Review of a nanobody design against ribosomal RNA large subunit methyltransferase H

Target, from unclassified Candidatus Peregrinibacteria: MFKITLIVVGKIKKDYENLEKEFTKRIKSFADLQTIEIPEGKTNDKERNKVIEGERILTSLPNGDNAPIFITLDEHGQELNSIAFANLLNNEKNFGKGKILFVIGGPYGLSSSILNQAKMKLSLSKMTFTHQMARLFFLEQLYRAFTIIEKKTYHY

Starting nanobody (VHH): QVQLVESGGGSVQPGGSLRLSCVVSGYTDSNYMFGWFRQVPGKGLEWVSGIVWGTGLEYYADSVKGRFTISQDNAKNTVYLQMNSLKPEDTAMYYCAANNLNYYFYDDNTYWGKGTQVTVSS

The site centers on a helical stretch of the target from Ile83 to Phe95, flanked by strand residues Ile69 and Met120 and loop residue Lys119. The binder's CDR2 lies against those flanking residues and the Phe95 end of the stretch, while CDR3 covers Ile83 and Asn87 and reaches the target's Ile148, Ile149 and Lys151. Numbering is sequential along each chain, not by an antibody scheme.

All structures and effects on binding here are a model's predictions, not measurements. Each variant is built on and compared with the incumbent, the best design so far, which is initially the starting nanobody.

With Y59T installed, the nanobody is predicted to be a far inferior binder. Its Tyr59, in CDR2, rests against the target's Asn91, Glu92, Phe95 and Gly96, and with threonine the model cannot place the binder reliably. A short, branched side chain probably cannot cover the surface that the ring spans.

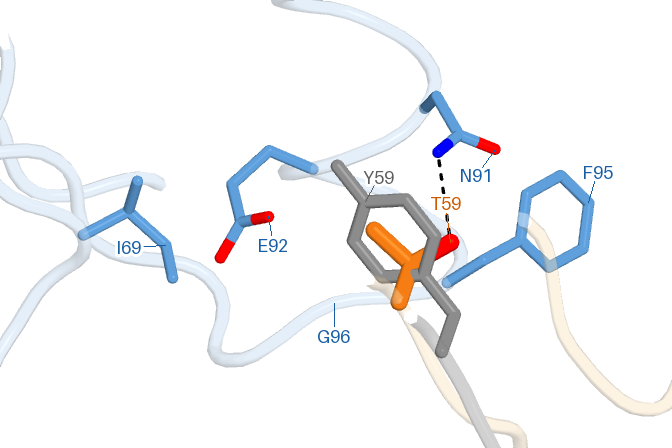
Y59T near the target's Asn91, Glu92, Phe95 and Gly96, with the old side chain gray, the new one orange and target residues blue. These views use one predicted model apiece and draw its polar contacts as dashes; only those that persist from model to model count as bonds in the text.

Y104P, in CDR3, leaves the modelled binder about as sticky as before. Tyrosine lies against the target's Ile83 and Ile148, whereas proline keeps only Ile83. The reach to Ile148 appears dispensable, and the swap is not carried forward here.

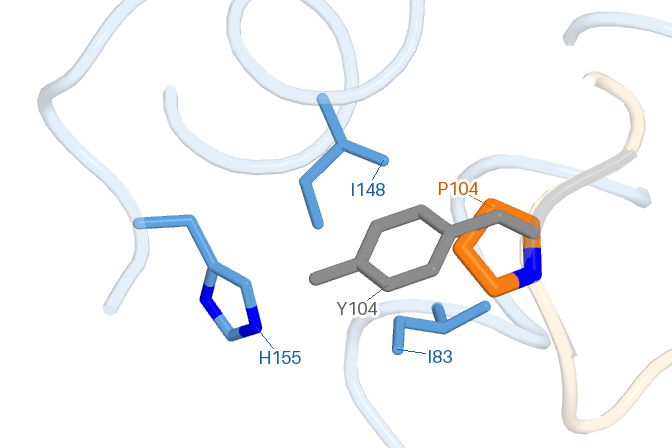
Y104P with the target's Ile83, Ile148 and His155.

Y104D greatly destabilizes the predicted complex. Aspartate loses the target's Ile148 and only grazes Ile83, and new contacts from the binder's Leu101 and Asn102 to the target's Ala84 and Asn81 do not compensate. Since proline is tolerated, the likely problem is a charge beside a nonpolar patch, more than the missing aromatic ring.

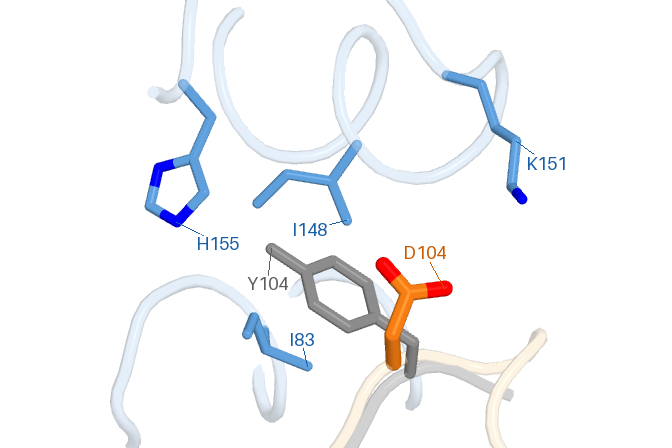
Y104D with the target's Ile83, Ile148, Lys151 and His155.

For Y103G, the computed outcome is a large loss of engagement. The binder's Tyr103 hydrogen-bonds through its backbone to the target's Asn87, and the glycine variant has no dependable pose. Glycine could in principle make the same bond, so its flexibility may be unsettling CDR3.

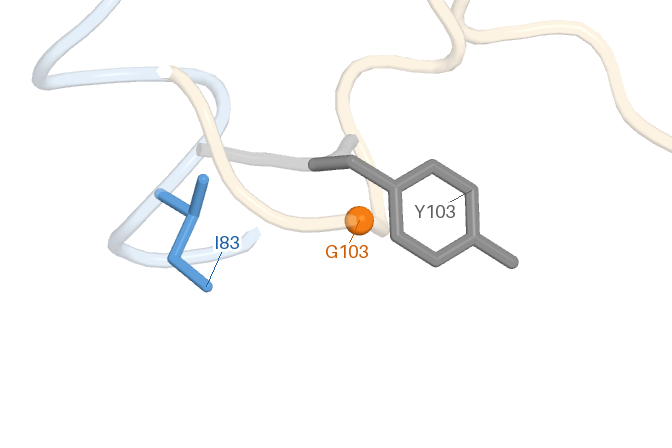
Y103G beside the target's Ile83.

Y59D is expected to weaken binding sharply. The tyrosine's contacts with the target's Asn91, Glu92, Phe95 and Gly96 again give way to an uncertain pose. A negative charge near Glu92 may hurt, but neutral threonine fares badly too, so loss of the ring is the simpler explanation.

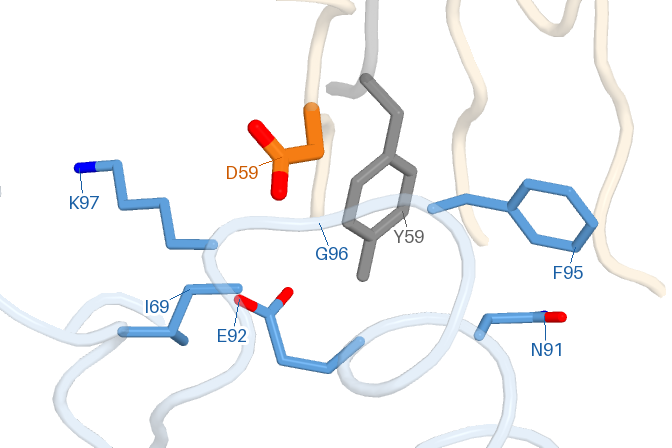
Y59D with the target's Asn91, Glu92, Phe95, Gly96 and Lys97.

With L101Y in CDR3, the model gives an inferior binder. Leucine sits against the target's Asn87 and bonds to it through the backbone. Tyrosine keeps this, extends to Ala84, Leu88 and Asn91, and adds hydrogen bonds to Ala84 and Asn91, but the binder's Met33 loses the target's Phe95. The larger ring may gain local contact at the expense of the overall fit.

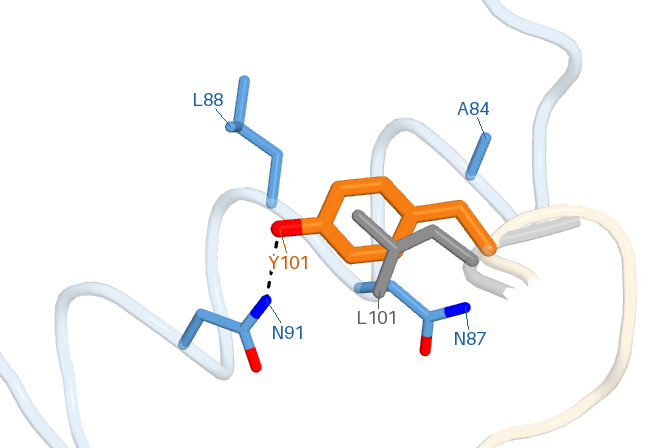
L101Y with the target's Ala84, Asn87, Leu88 and Asn91.

L57I, in CDR2, makes the binder stickier in the prediction and becomes the incumbent. Both side chains lie against the target's Ile69 and Lys119, so the contacts do not explain the gain. Isoleucine branches closer to the backbone and may simply fit this spot better.

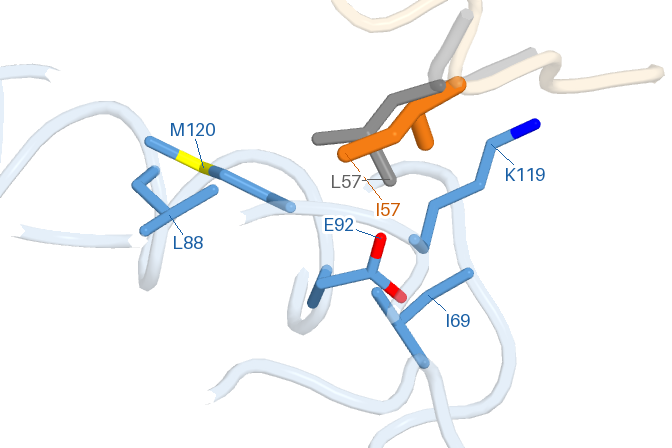
L57I with the target's Ile69, Leu88, Glu92, Lys119 and Met120.

I57D severely destabilizes the modelled complex. Isoleucine's packing against the target's Ile69 and Lys119 is replaced by no trustworthy pose at all. Although a lysine is close, this position probably needs a hydrocarbon side chain, and burying a carboxylate against Ile69 would be costly.

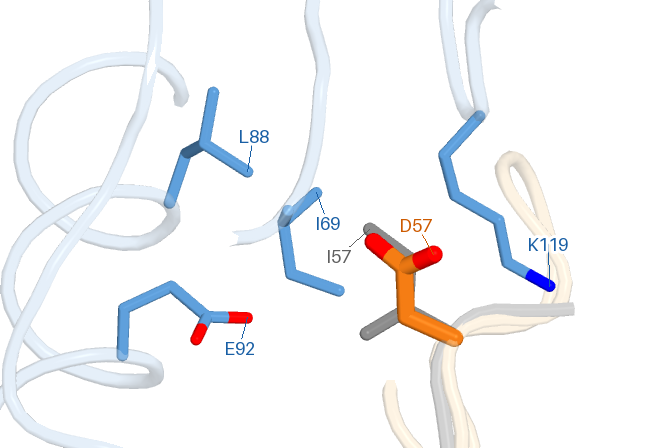
I57D laid onto the earlier design's pose, with the target's Ile69, Leu88, Glu92 and Lys119.

G56D, one position earlier, brings a predicted improvement in engagement and joins L57I in the incumbent. Glycine offers only a backbone hydrogen bond to the target's Lys119; aspartate bonds backbone to backbone and also packs against that lysine. Opposite charges may help, though no salt bridge is seen. Elsewhere the binder's Asn31 gains the target's Gln78 and Leu80, Met33 gains Asn91, and Phe105 loses Asn90, so the benefit may not be purely local.

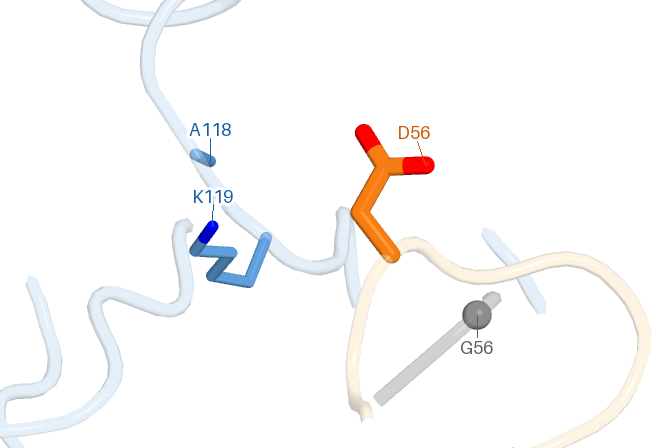
G56D with the target's Ala118 and Lys119.

Y104P, tried on this incumbent, has essentially no effect on computed binding and is set aside. As before, proline holds the target's Ile83 and gives up the tyrosine's contact with Ile148.

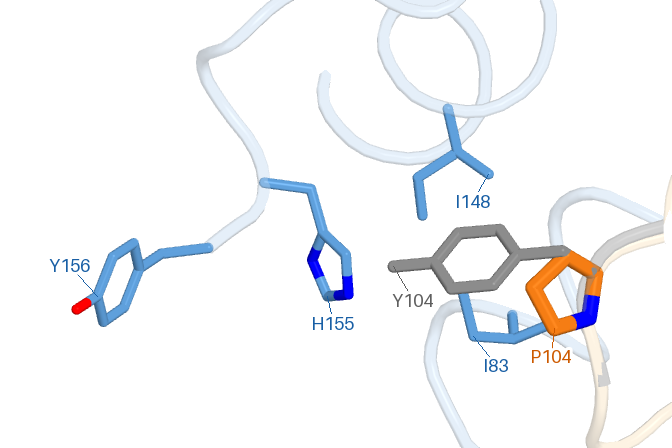
Y104P with the target's Ile83, Ile148, His155 and Tyr156.

With Y103Q and Y106F installed together in CDR3, the binder is predicted to be about equivalent. Glutamine preserves the backbone bond to the target's Asn87, and phenylalanine lies against Lys151 as tyrosine does. Neither the ring at 103 nor the hydroxyl at 106 seems necessary.

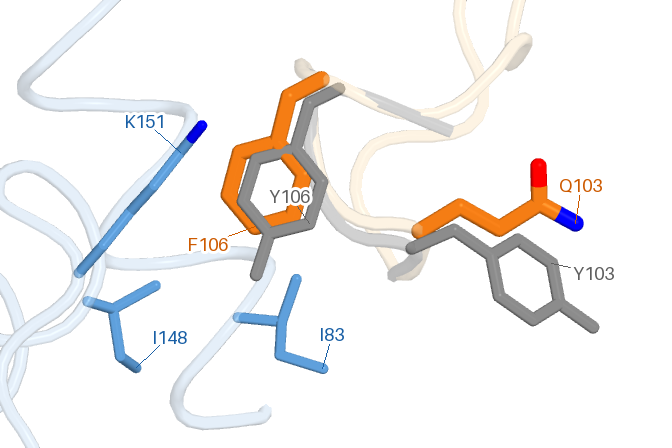
Y103Q and Y106F with the target's Ile83, Ile148 and Lys151.

Y103Q alone renders the modelled binder neither more nor less sticky. The backbone bond to the target's Asn87 persists, and the binder's Phe105 regains Asn90 to no evident benefit. Set beside the glycine variant, this suggests that position 103 needs a side chain to steady the loop, but not an aromatic one.

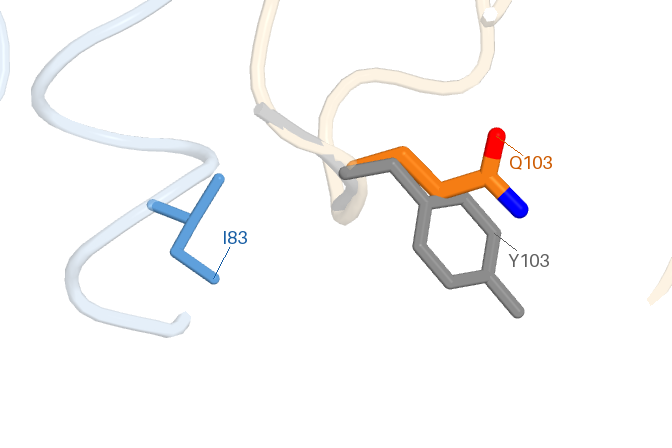
Y103Q beside the target's Ile83.

N102Y strongly destabilizes the computed complex. In the incumbent, CDR3's Asn102 touches the target's Asn81; tyrosine keeps that and adds Ala84. However, the binder's Leu101 loses its backbone bond to Ala84, Tyr104 leaves Ile83 and Tyr106 leaves Lys151. The ring probably pushes the loop out of place.

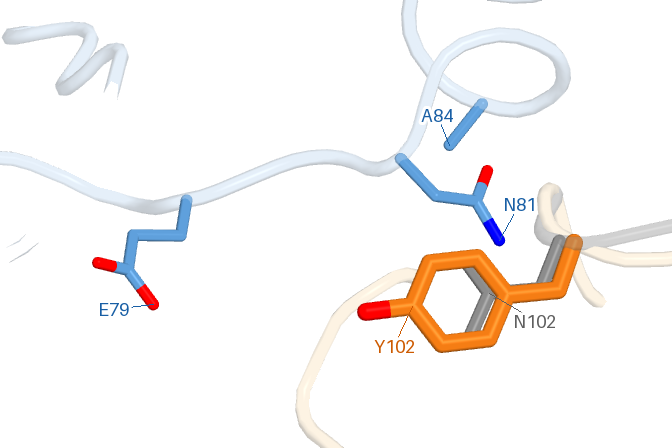
N102Y with the target's Glu79, Asn81 and Ala84.

The predicted outcome of L101W with Y103W is a heavy loss of engagement. Position 101 abandons its packing and backbone bonds at the target's Ala84 and Asn87 for contact with Leu80 and Asn81. The binder's Trp103 spreads over Leu80, Ala84, Asn87 and Leu88, while a backbone bond to Asn87 now comes from Asn102. The binder's Met33 also loses the target's Phe95, and Tyr104 loses Ile83. CDR3 appears to shift to accommodate the bulk, but neither swap can be blamed alone.

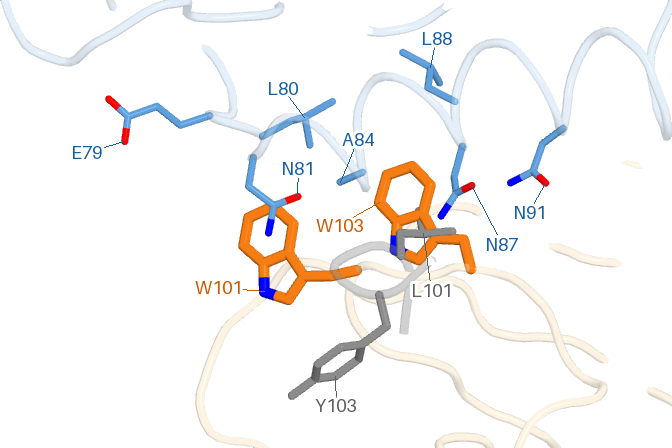
L101W and Y103W with the target's Leu80, Asn81, Ala84, Asn87 and Leu88.

Y106F by itself has no appreciable effect on predicted binding. Either ring rests against the target's Lys151, consistent with the hydroxyl contributing little.

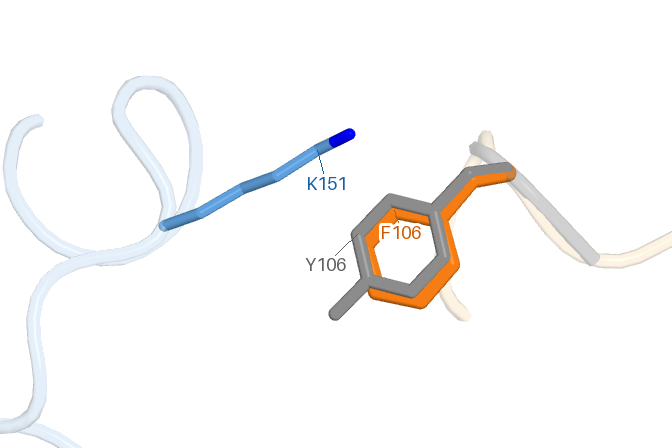
Y106F beside the target's Lys151.

With N100D, the model gives a roughly equivalent binder. Neither asparagine nor aspartate at this CDR3 position keeps in touch with the target, which is probably why the added charge is tolerated.

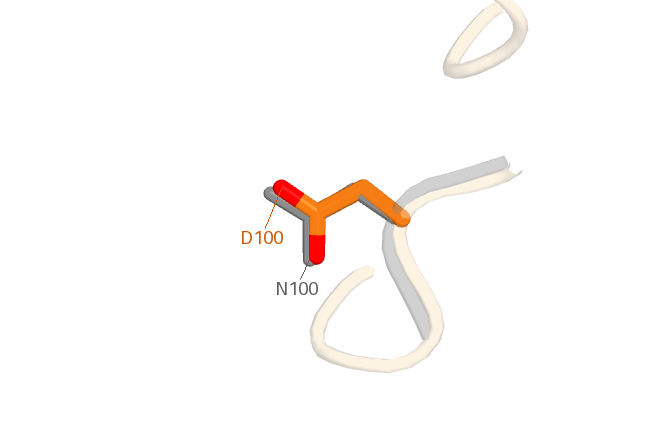
N100D, with no target residue close enough to be drawn.

Y106M leaves the binder about as sticky in the prediction. Methionine lets go of the target's Lys151, while the binder's Asn102 gains a backbone hydrogen bond to the target's Asn81. Unless these changes offset each other, the Lys151 contact is worth little.

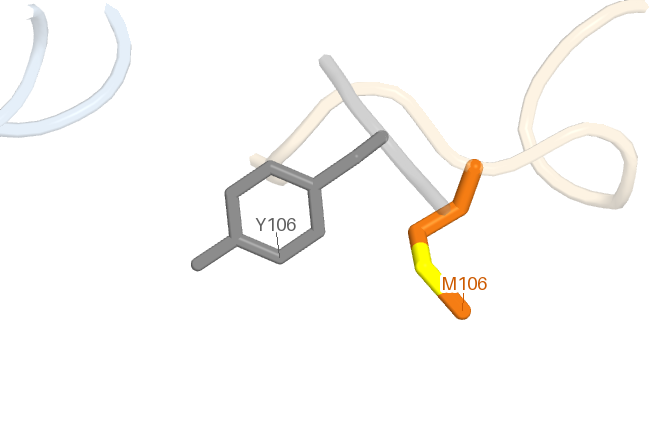
Y106M with the old binder laid onto the new pose, and no target residue close enough to be drawn.

N99Q together with Y104P stabilizes the predicted complex, and both swaps enter the incumbent. CDR3's Asn99 has no lasting target contact, whereas glutamine, one methylene longer, hydrogen-bonds to the target's Asn91. Proline again keeps Ile83 without Ile148. The binder's Tyr59 loses Asn91, and its Asn102 loses Asn81. Because Y104P alone makes no real difference on the same background, N99Q is the likely source of the gain, although it is never tested without the proline.

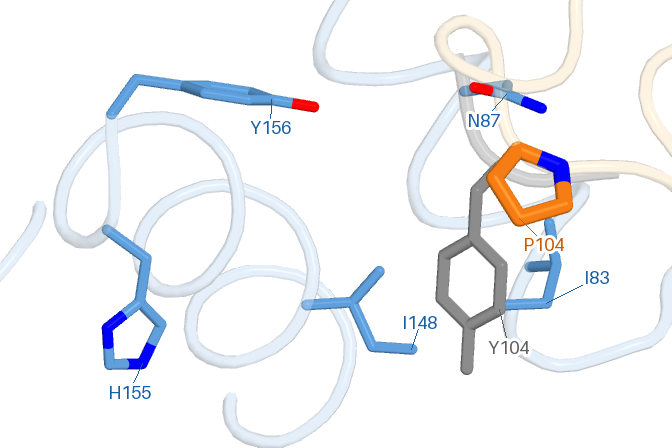
Y104P with the target's Ile83, Asn87, Ile148, His155 and Tyr156.

The best design overall carries G56D, L57I, N99Q and Y104P. It is predicted to bind far better than the starting nanobody, with a confidently modelled interface.

Final sequence: QVQLVESGGGSVQPGGSLRLSCVVSGYTDSNYMFGWFRQVPGKGLEWVSGIVWGTDIEYYADSVKGRFTISQDNAKNTVYLQMNSLKPEDTAMYYCAAQNLNYPFYDDNTYWGKGTQVTVSS

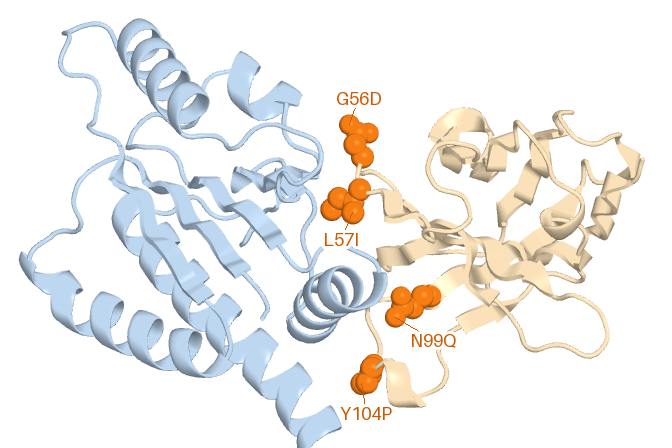
The whole final complex, with the target pale blue, the binder pale orange and the side chains that differ from the start as orange spheres.

The predictions favor a binder that holds both the target's helical stretch and the patch around Ile69, Lys119 and Met120. In CDR2, they favor aspartate at 56 against Lys119, isoleucine at 57 on that patch, and tyrosine at 59, which in the final design covers Phe95 and Gly96 and hydrogen-bonds to Glu92. The binder's Met33 and framework Trp47 also meet Phe95, while Asn31 bonds to the target's Gln78 and Glu79, though none of these binder positions is varied.

In CDR3, the favored arrangement keeps backbone bonds from positions 101 and 103 to the target's Asn87, and from 101 to Ala84. That suggests leucine at 101, a modest side chain such as asparagine at 102, and tyrosine or glutamine at 103. Position 104 suits tyrosine or proline against Ile83, and 99 probably benefits from a glutamine that reaches Asn91. Positions 100 and 106 tolerate the swaps tried.

The predictions argue against short polar residues at 59, glycine at 103, aspartate at 57 or 104, tyrosine at 101 or 102, and paired tryptophans at 101 and 103. On this target, extra contacts from a larger side chain tend to bring no predicted benefit when they displace the rest of the interface.